# Fitting a nanobody to a GNAT acetyltransferase

A phenylalanine on a loop dominates this binding site. It belongs to our target, a GNAT family acetyltransferase from Actinomycetes, and the binder facing it is a 115-residue nanobody.

Target sequence: MTEAGSWVIELADVNNPACEALLHDYYVEVSDRYYRLREGRDSTPEEIETGFPQMRSDDLAPPTGEFIVARRADDETALVGCVGLRRLRDDTGARVAELRRLYVRPELRRAGLGGSLLLCVEDVARVWGVTAMRLDTRLDLEEARALYLRHGWVEVPPFSDAFYAEVWYAKDL

Starting nanobody: QLQLVESGGGLVQAGGSMRLSCAASRNIELWTYGWHRQAPGKQRELVAKIHGSTTDYADSVKGRFTISRDNTKNTVYLQMNSLKVEDTAVYYCAALLGMADDLYWGQGTQVTVSS

Backbone model:
Amino acid sequence: MTEAGSWVIELADVNNPACEALLHDYYVEVSDRYYRLREGRDSTPEEIETGFPQMRSDDLAPPTGEFIVARRADDETALVGCVGLRRLRDDTGARVAELRRLYVRPELRRAGLGGSLLLCVEDVARVWGVTAMRLDTRLDLEEARALYLRHGWVEVPPFSDAFYAEVWYAKDL
Amino acid sequence: QLQLVESGGGLVQAGGSMRLSCAASRNIELWTYGWHRQAPGKQRELVAKIHGSTTDYADSVKGRFTISRDNTKNTVYLQMNSLKVEDTAVYYCAALLGMADDLYWGQGTQVTVSS
């Protein structure tokens, strides 16, 4: 009997302490990947402590967005992945949904949870009545990029000004 | 609250040089700073960024532009050499602490390169 696939995917309050803890782990991973790539080291505690508060996620809640978590079915406090969605308009004024904060704990990767979270957030976007989704990301986040491509996302021209966005994807719903 | 004030823009002939400055209202050592530009009718684009000793440049300016910083003056610079007419744009200083999403922006300074 395996524990793979033993999770519940549900809407969550992004300000919940368990969500904040999960987002902190997400931040540490993306920060450490950056410093390893650029400087051959992990992040320092000061870099994490001062930087994580700047990664604001409060708009991933109604009415501006939603936050979705995966938790272990056998432990209601054990969050193992997340994804956020934000309501935006593109440069033509059309409604779009922007995906943010896709994360699966390392020990659960390659078990299909990332794909399940992605499909769930796409369904939420369809309920919103939008016809397109978009995201930006870094080139070194290779696992997430592979996941997006497998799920029909395509690379598009830049649509955002973020310092760390290096590639932009979109998907018609 | 971080404030950024750009200076040094103006009119310059093609082939010329110009140095932009961005004064920050607080210590800049841990921050990532960048210069973006927006040409008429175009989307704003990242030109250069600096974090610690690491710099990155857009391909269109590589070898001609240099970003640098002086932590004792809380100031970031963009040295622009061999200027071309297509470098004409409003140049914006931007800053970010950590791996956050939202940038702090300056007001912008116009650079006009005449032929």
């Amino acid at each position: 009997m395996t524990e793979a696939g033993s999770w519940v995917i549900e809407l969550a309050d992004v300000n919940n302490p368990a969500c904040e803890a999960l987002l902190h782990d997400y931040y540490v991973e993306v920060s450490d990947r950056y410093y390893r790539l650029r400087e051959g080291r992990d992040s320092t505690p000061e870099e994490i402590e001062t930087g994580f508060p700047q990664m604001r996620s409060d708009d991933l809640a109604p009415p501006t967005g939603e936050f979705i978590v995966a938790r272990r079915a056998d432990d209601e406090t054990a969050l193992v992945g997340c994804v956020g969605l934000r309501r935006l308009r593109d440069d033509t004024g059309a409604r779009v949904a922007e995906l943010r904060r896709l994360y699966v704990r390392p020990e659960l990767r390659r078990a299909g949870l990332g794909g399940s979270l992605l499909l769930c957030v796409e369904d939420v976007a369809r309920v919103w009545g939008v016809t397109a989704m978009r995201l930006d990301t870094r080139l070194d986040l290779e696992e997430a990029r592979a996941l997006y491509l497998r799920h029909g996302w395509v690379e598009v021209p830049p649509f955002s000004d973020a310092f760390y966005a290096e590639v932009w994807y979109a998907k018609d719903l | 609250q971080l404030q950024l004030v750009e200076s040094g823009g103006g009119l310059v002939q093609a082939g010329g040089s110009m140095r932009l400055s961005c004064a920050a209202s607080r210590n800049i050592e841990l921050w990532t700073y960048g210069w973006h530009r927006q040409a008429p009718g175009k989307q704003r684009e990242l030109v250069a960024k600096i974090h610690g000793s690491t710099t990155d440049y857009a391909d269109s300016v590589k070898g001609r532009f240099t970003i640098s910083r002086d932590n004792t003056k809380n100031t970031v610079y963009l040295q622009m050499n061999s200027l071309k007419v297509e470098d004409t744009a409003v140049y914006y200083c931007a800053a970010l602490l950590g791996m956050a999403d939202d940038l702090y922006w300056g007001q912008g300074t116009q650079v006009t390169v005449s032929s």

That phenylalanine, Phe163, sits between the target's Asp161 and Tyr164 and meets both CDR and framework residues of the nanobody. Nearby, target helices offer tyrosines and charged side chains. Numbering runs sequentially along each chain, without an antibody scheme.

Each design mutates the best one so far, called the parent. All structures here, and all gains, losses and neutral effects, are computational estimates rather than measurements.

## L96W

L96W sharply weakens predicted affinity for the target. In the parent, CDR3's Leu96 rests against the target's Phe163 and Tyr164. The mutant cannot be placed reliably on the target, so its contacts are unknown. A plausible reading is that tryptophan's rigid double ring needs more room than these aromatic neighbors leave.

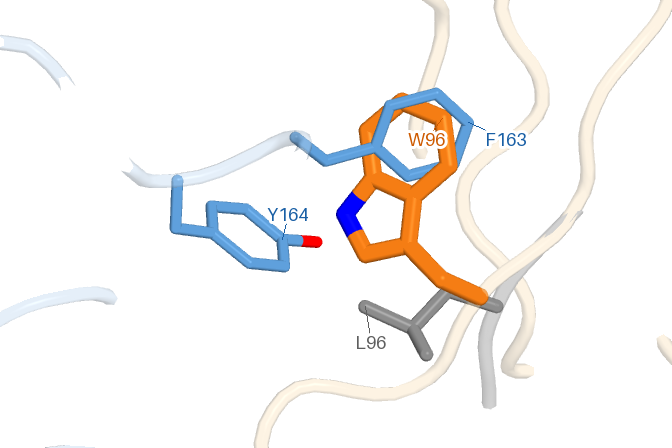
L96W laid onto the parent's pose, with the old side chain in gray, the new one in orange, and the target's Phe163 and Tyr164 in blue. Dashes in these pictures mark polar contacts in a single prediction; only those that persist from model to model count as bonds in the text.

## G98L

Computationally, the binder carrying G98L binds far more favorably than the parent. Gly98 in CDR3 only grazes the target. Leucine lies against the target's Ser31, Tyr34 and Tyr164, while its backbone hydrogen-bonds to Tyr27 and Tyr164.

Filling this tyrosine-lined space with a hydrophobic side chain probably outweighs the losses elsewhere, including the salt bridge from the binder's Arg44 to the target's Asp161. This design becomes the parent.

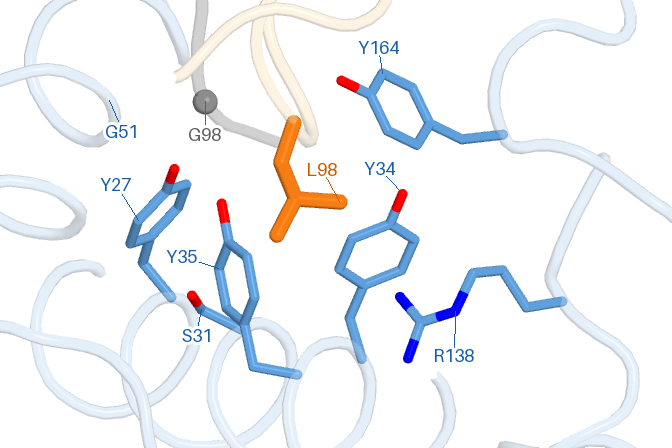
G98L among target residues including Tyr27, Ser31, Tyr34 and Tyr164.

## Y33T

For the Y33T variant, predicted affinity improves. Tyrosine and threonine alike make only marginal contact with the target's Phe163 from this CDR1 position, and the binder's Thr54 loses its contact with the target's Arg38. The contacts do not explain the gain. Y33T is carried forward alongside G98L.

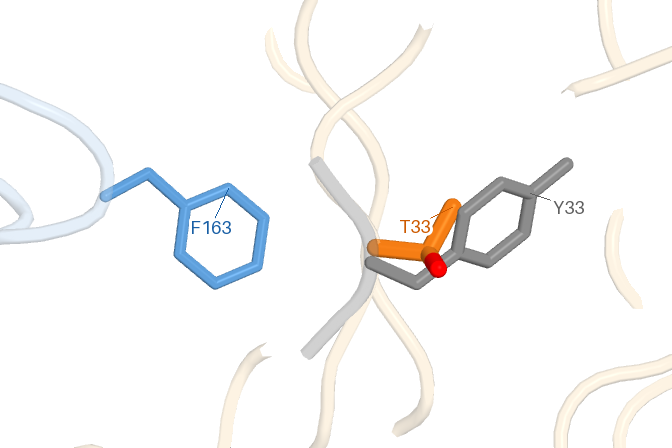
Y33T near the target's Phe163.

## A100G

Against the target, A100G makes for an essentially unchanged binder in the predictions. Ala100 in CDR3 leans on the target's Gln54, whereas glycine just brushes Gln54 and Met55. Elsewhere, the binder's Thr54 regains contact with the target's Arg38. The alanine methyl group seems to matter little, and the parent stays as it is.

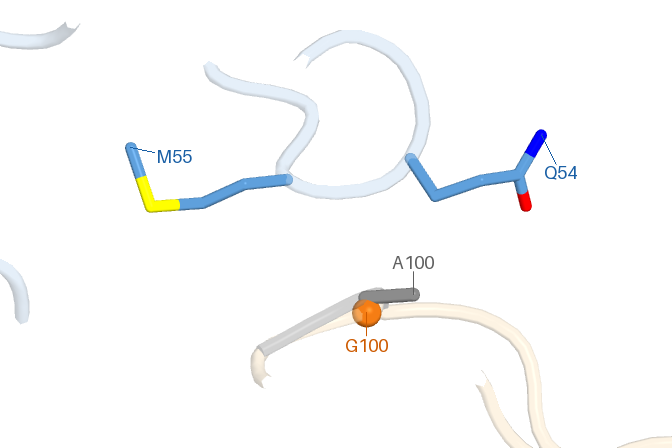
A100G beside the target's Gln54 and Met55.

## L98W

With L98W, the design ranks far below the parent in predicted binding. Tryptophan keeps leucine's contacts with the target's Ser31, Tyr34 and Tyr164 and also presses against Tyr27 and Val30. However, the backbone hydrogen bonds from position 98 disappear, and the binder's Thr32 loses its hold on the target's Tyr164.

Taken with glycine, this suggests a size optimum: leucine fills the space, while tryptophan may push the backbone out of position. Leu98 stays.

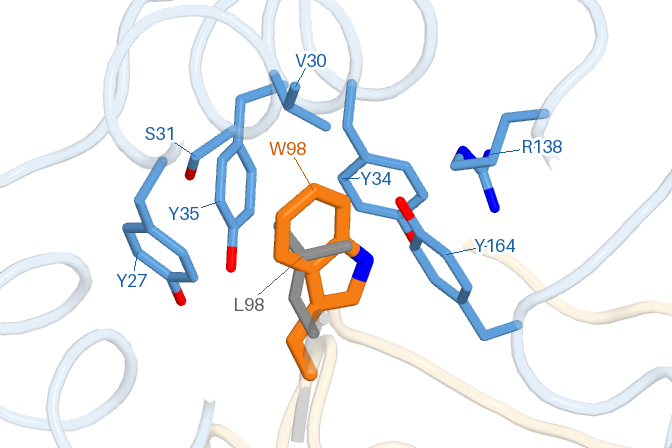
L98W among target residues including Tyr27, Val30, Ser31, Tyr34 and Tyr164.

## D101W

D101W greatly weakens computed affinity. In the parent, CDR3's Asp101 forms salt bridges with the target's Arg100 and Arg101, and hydrogen-bonds to the target backbone at Gln54 and Arg56. No dependable binding arrangement emerges for the mutant. The likely problem is that a bulky, neutral ring cannot replace a carboxylate beside positively charged arginines.

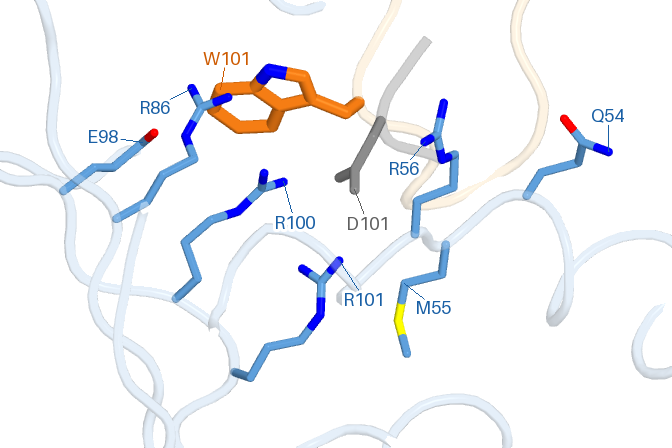
D101W with target residues including Gln54, Arg56, Arg100 and Arg101.

## M99T

In the calculations, the binder carrying M99T binds much less favorably than the parent. Met99 in CDR3 nestles among the target's Tyr26, Tyr27, Val30 and Met55. Threonine reaches only Tyr27, and the backbone hydrogen bond between the binder's Asp101 and the target's Gln54 is lost. Threonine branches right beside the backbone, a shape that may sit awkwardly where flexible methionine fits.

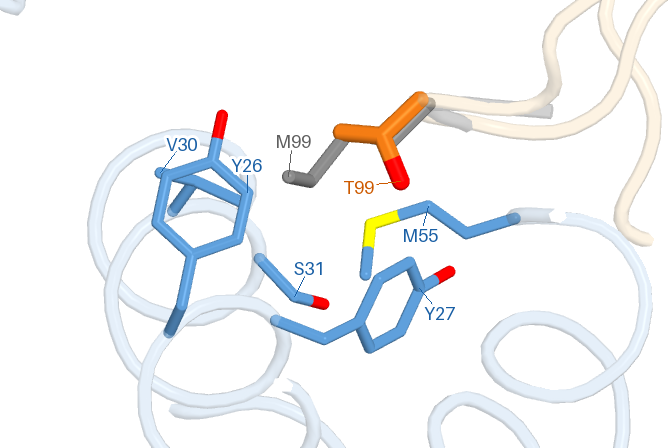
M99T with the target's Tyr26, Tyr27, Val30, Ser31 and Met55.

## H51I

For the H51I variant, modelled affinity declines. His51 in CDR2 touches the target's Tyr34 and Tyr35 and hydrogen-bonds to Tyr34. Isoleucine still touches both rings, but its hydrocarbon side chain cannot make that bond. The binder's Thr32 also parts from the target's Tyr164. The missing histidine hydrogen bond is a plausible cause of the decline, and His51 is retained.

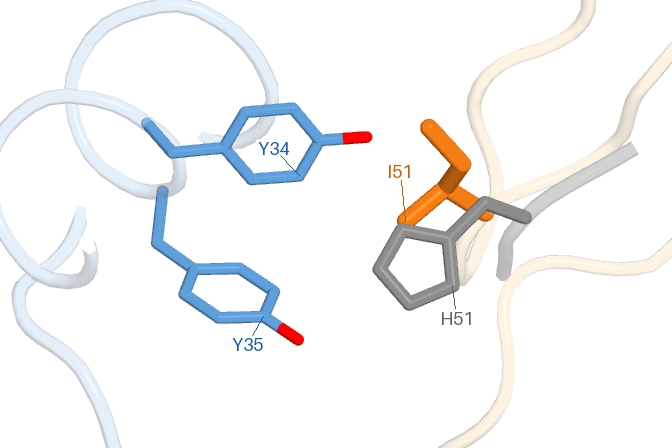
H51I beside the target's Tyr34 and Tyr35.

## M99G

M99G is predicted to make about as good a binder as the parent. Glycine gives up methionine's close contacts and merely skims the target's Tyr27, Gln54 and Met55, while the binder's Asp101 lets go of the target's Arg56. In possible compensation, the target's Arg38 gains a contact with the binder's Thr54 and a salt bridge with its Asp56.

Lost packing alone therefore cannot explain the threonine result. An ill-fitting side chain may cost more here than none at all. The parent keeps Met99.

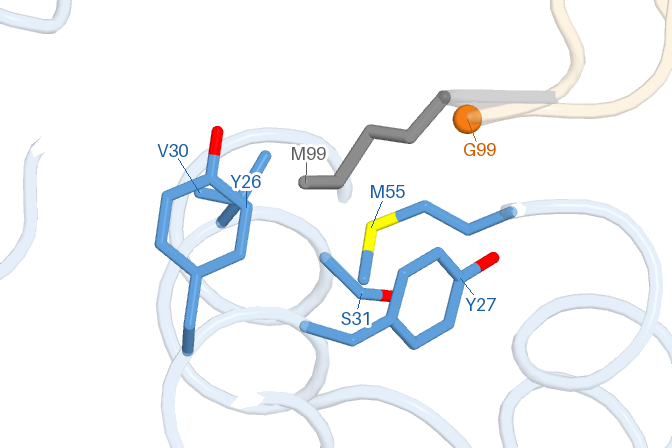
M99G with the target's Tyr26, Tyr27, Val30, Ser31 and Met55.

## G52V

With G52V, the design is expected to rank above the parent as a binder. Gly52 in CDR2 hardly reaches the target's Glu39. Valine settles against it, and the binder's neighboring Ser53 now hydrogen-bonds to Glu39 through both backbone and side chain. Valine may steady the loop as well as adding contact surface.

The binder's Thr32 again loses its bonds to the target's Tyr164, so they appear dispensable. G52V joins the parent.

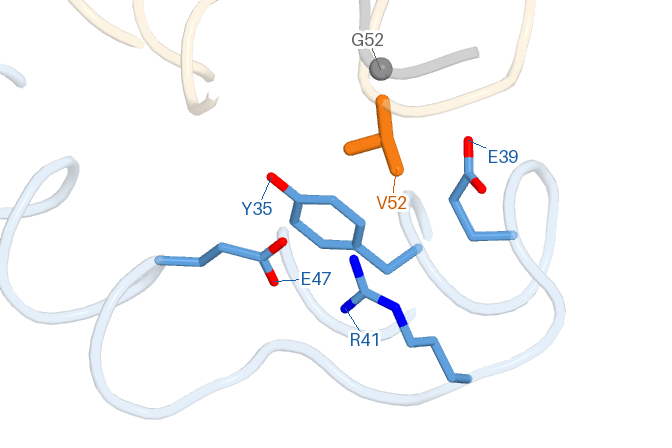
G52V with the target's Tyr35, Glu39, Arg41 and Glu47.

## G34E

G34E severely weakens predicted affinity. The binder's Gly34, in CDR1, sits at the fringe of the target's Phe163, and the glutamate version yields no trustworthy model of the complex. Glycine may be leaving room for the target's ring, where glutamate would add both bulk and a charge that is costly to bury.

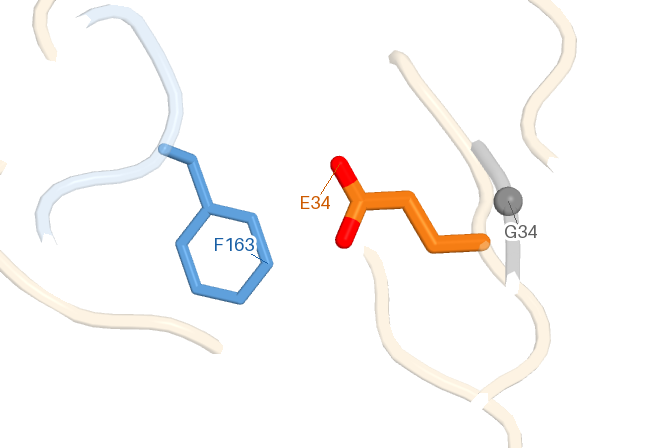
G34E near the target's Phe163.

## M99L

Computationally, the M99L design binds less favorably than the parent. Leucine preserves methionine's contacts with the target's Tyr27, Val30 and Met55 but misses Tyr26 and Tyr164. The binder's Thr32 and Leu96 pick up contact with Tyr164, while its Leu98 loses the target's Tyr35.

Both branched replacements at position 99 fare worse while glycine is tolerated, which hints that shape matters more than hydrophobicity alone. Met99 stays.

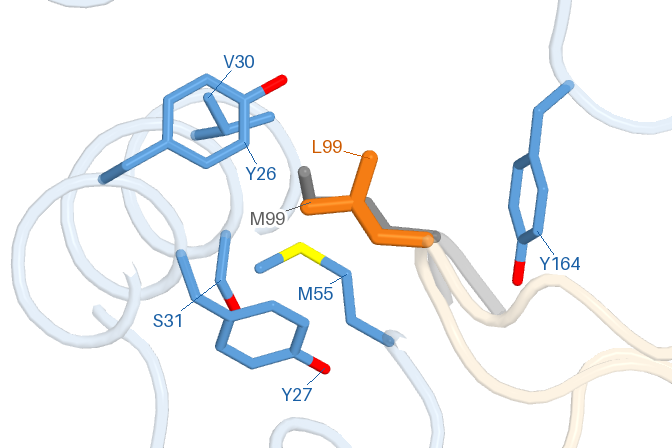
M99L among target residues including Tyr26, Tyr27, Val30, Met55 and Tyr164.

## S53N

For the S53N variant, computed affinity holds roughly steady. Asparagine at this CDR2 position reproduces serine's backbone and side-chain hydrogen bonds to the target's Glu39, while the binder's Leu46 slips away from the target's Ala162. Either small hydrogen-bond donor seems to serve, and the parent retains serine.

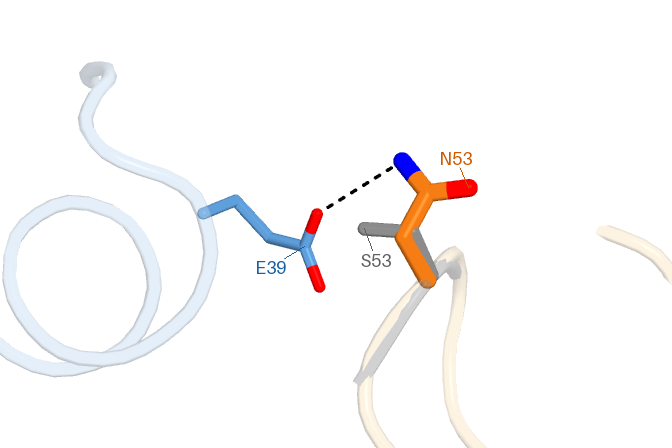
S53N beside the target's Glu39.

## T32I

Against the target, T32I makes for a better predicted binder. In this parent, CDR1's Thr32 touches the target's Phe163 and no longer hydrogen-bonds to Tyr164. Isoleucine keeps the Phe163 contact, and the binder's Leu46 loses touch with the target's Ala162.

No new contact accounts for the gain. One inference is that a fully nonpolar side chain suits the phenyl ring better than a hydroxyl with no partner on the target. T32I is carried forward.

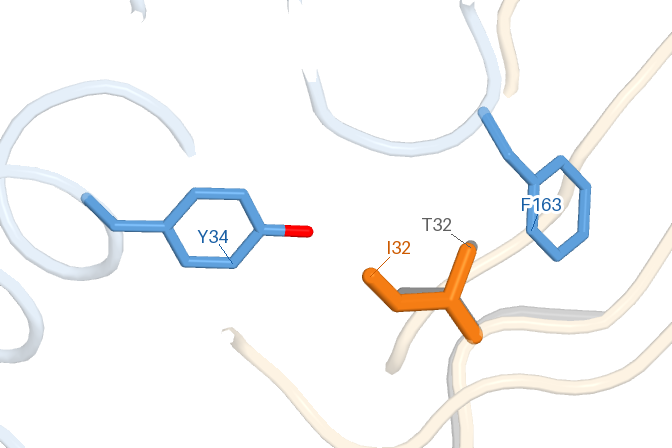
T32I with the target's Tyr34 and Phe163.

## G34F

With G34F, predicted binding falls far below the parent's. Unlike glycine, the new CDR1 ring makes solid contact with the target's Phe163, and the binder's Trp105 now reaches it too. But the binder's Ile32 loses Phe163, and its His36 loses both its hydrogen bond and its packing with the target's Asp161. As with glutamate, added bulk probably disturbs the seating of the target's loop. Gly34 stays.

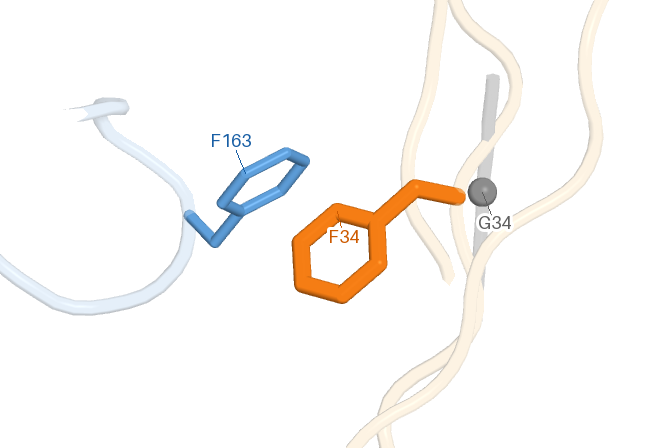
G34F beside the target's Phe163.

## T32I/Y33T/G52V/G98L

The best design overall carries T32I/Y33T/G52V/G98L. It ranks far above the start in predicted binding, and its interface is modelled with confidence.

Final nanobody: QLQLVESGGGLVQAGGSMRLSCAASRNIELWITGWHRQAPGKQRELVAKIHVSTTDYADSVKGRFTISRDNTKNTVYLQMNSLKVEDTAVYYCAALLLMADDLYWGQGTQVTVSS

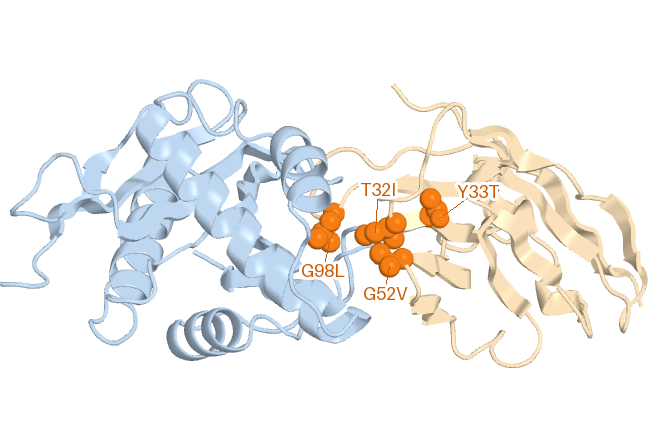
The whole final complex, with the target in pale blue, the binder in pale orange and the side chains of T32I/Y33T/G52V/G98L as orange spheres.

## What this target wants

The predictions favor a largely nonpolar cradle for the target's Phe163, built from binder residues including Ile32, Leu46, Ala94, Leu96 and Leu103, with His36 hydrogen-bonding to the target's Asp161. They prefer glycine at binder position 34 and, for unclear reasons, threonine over tyrosine at 33.

Along the target's helical tyrosines, they favor a medium-sized leucine at binder position 98, unbranched methionine at 99 (though glycine is tolerated), and a hydrogen-bonding histidine at 51. The target's Glu39 suits valine at binder position 52 beside a small polar residue at 53. The target's Arg100 and Arg101 favor a negative charge, supplied by the binder's Asp101.

The predictions argue against tryptophan at binder positions 96, 98 and 101, glutamate or phenylalanine at 34, threonine or leucine at 99, and isoleucine at 51. Extra side-chain volume appears to help only where the target has room for it.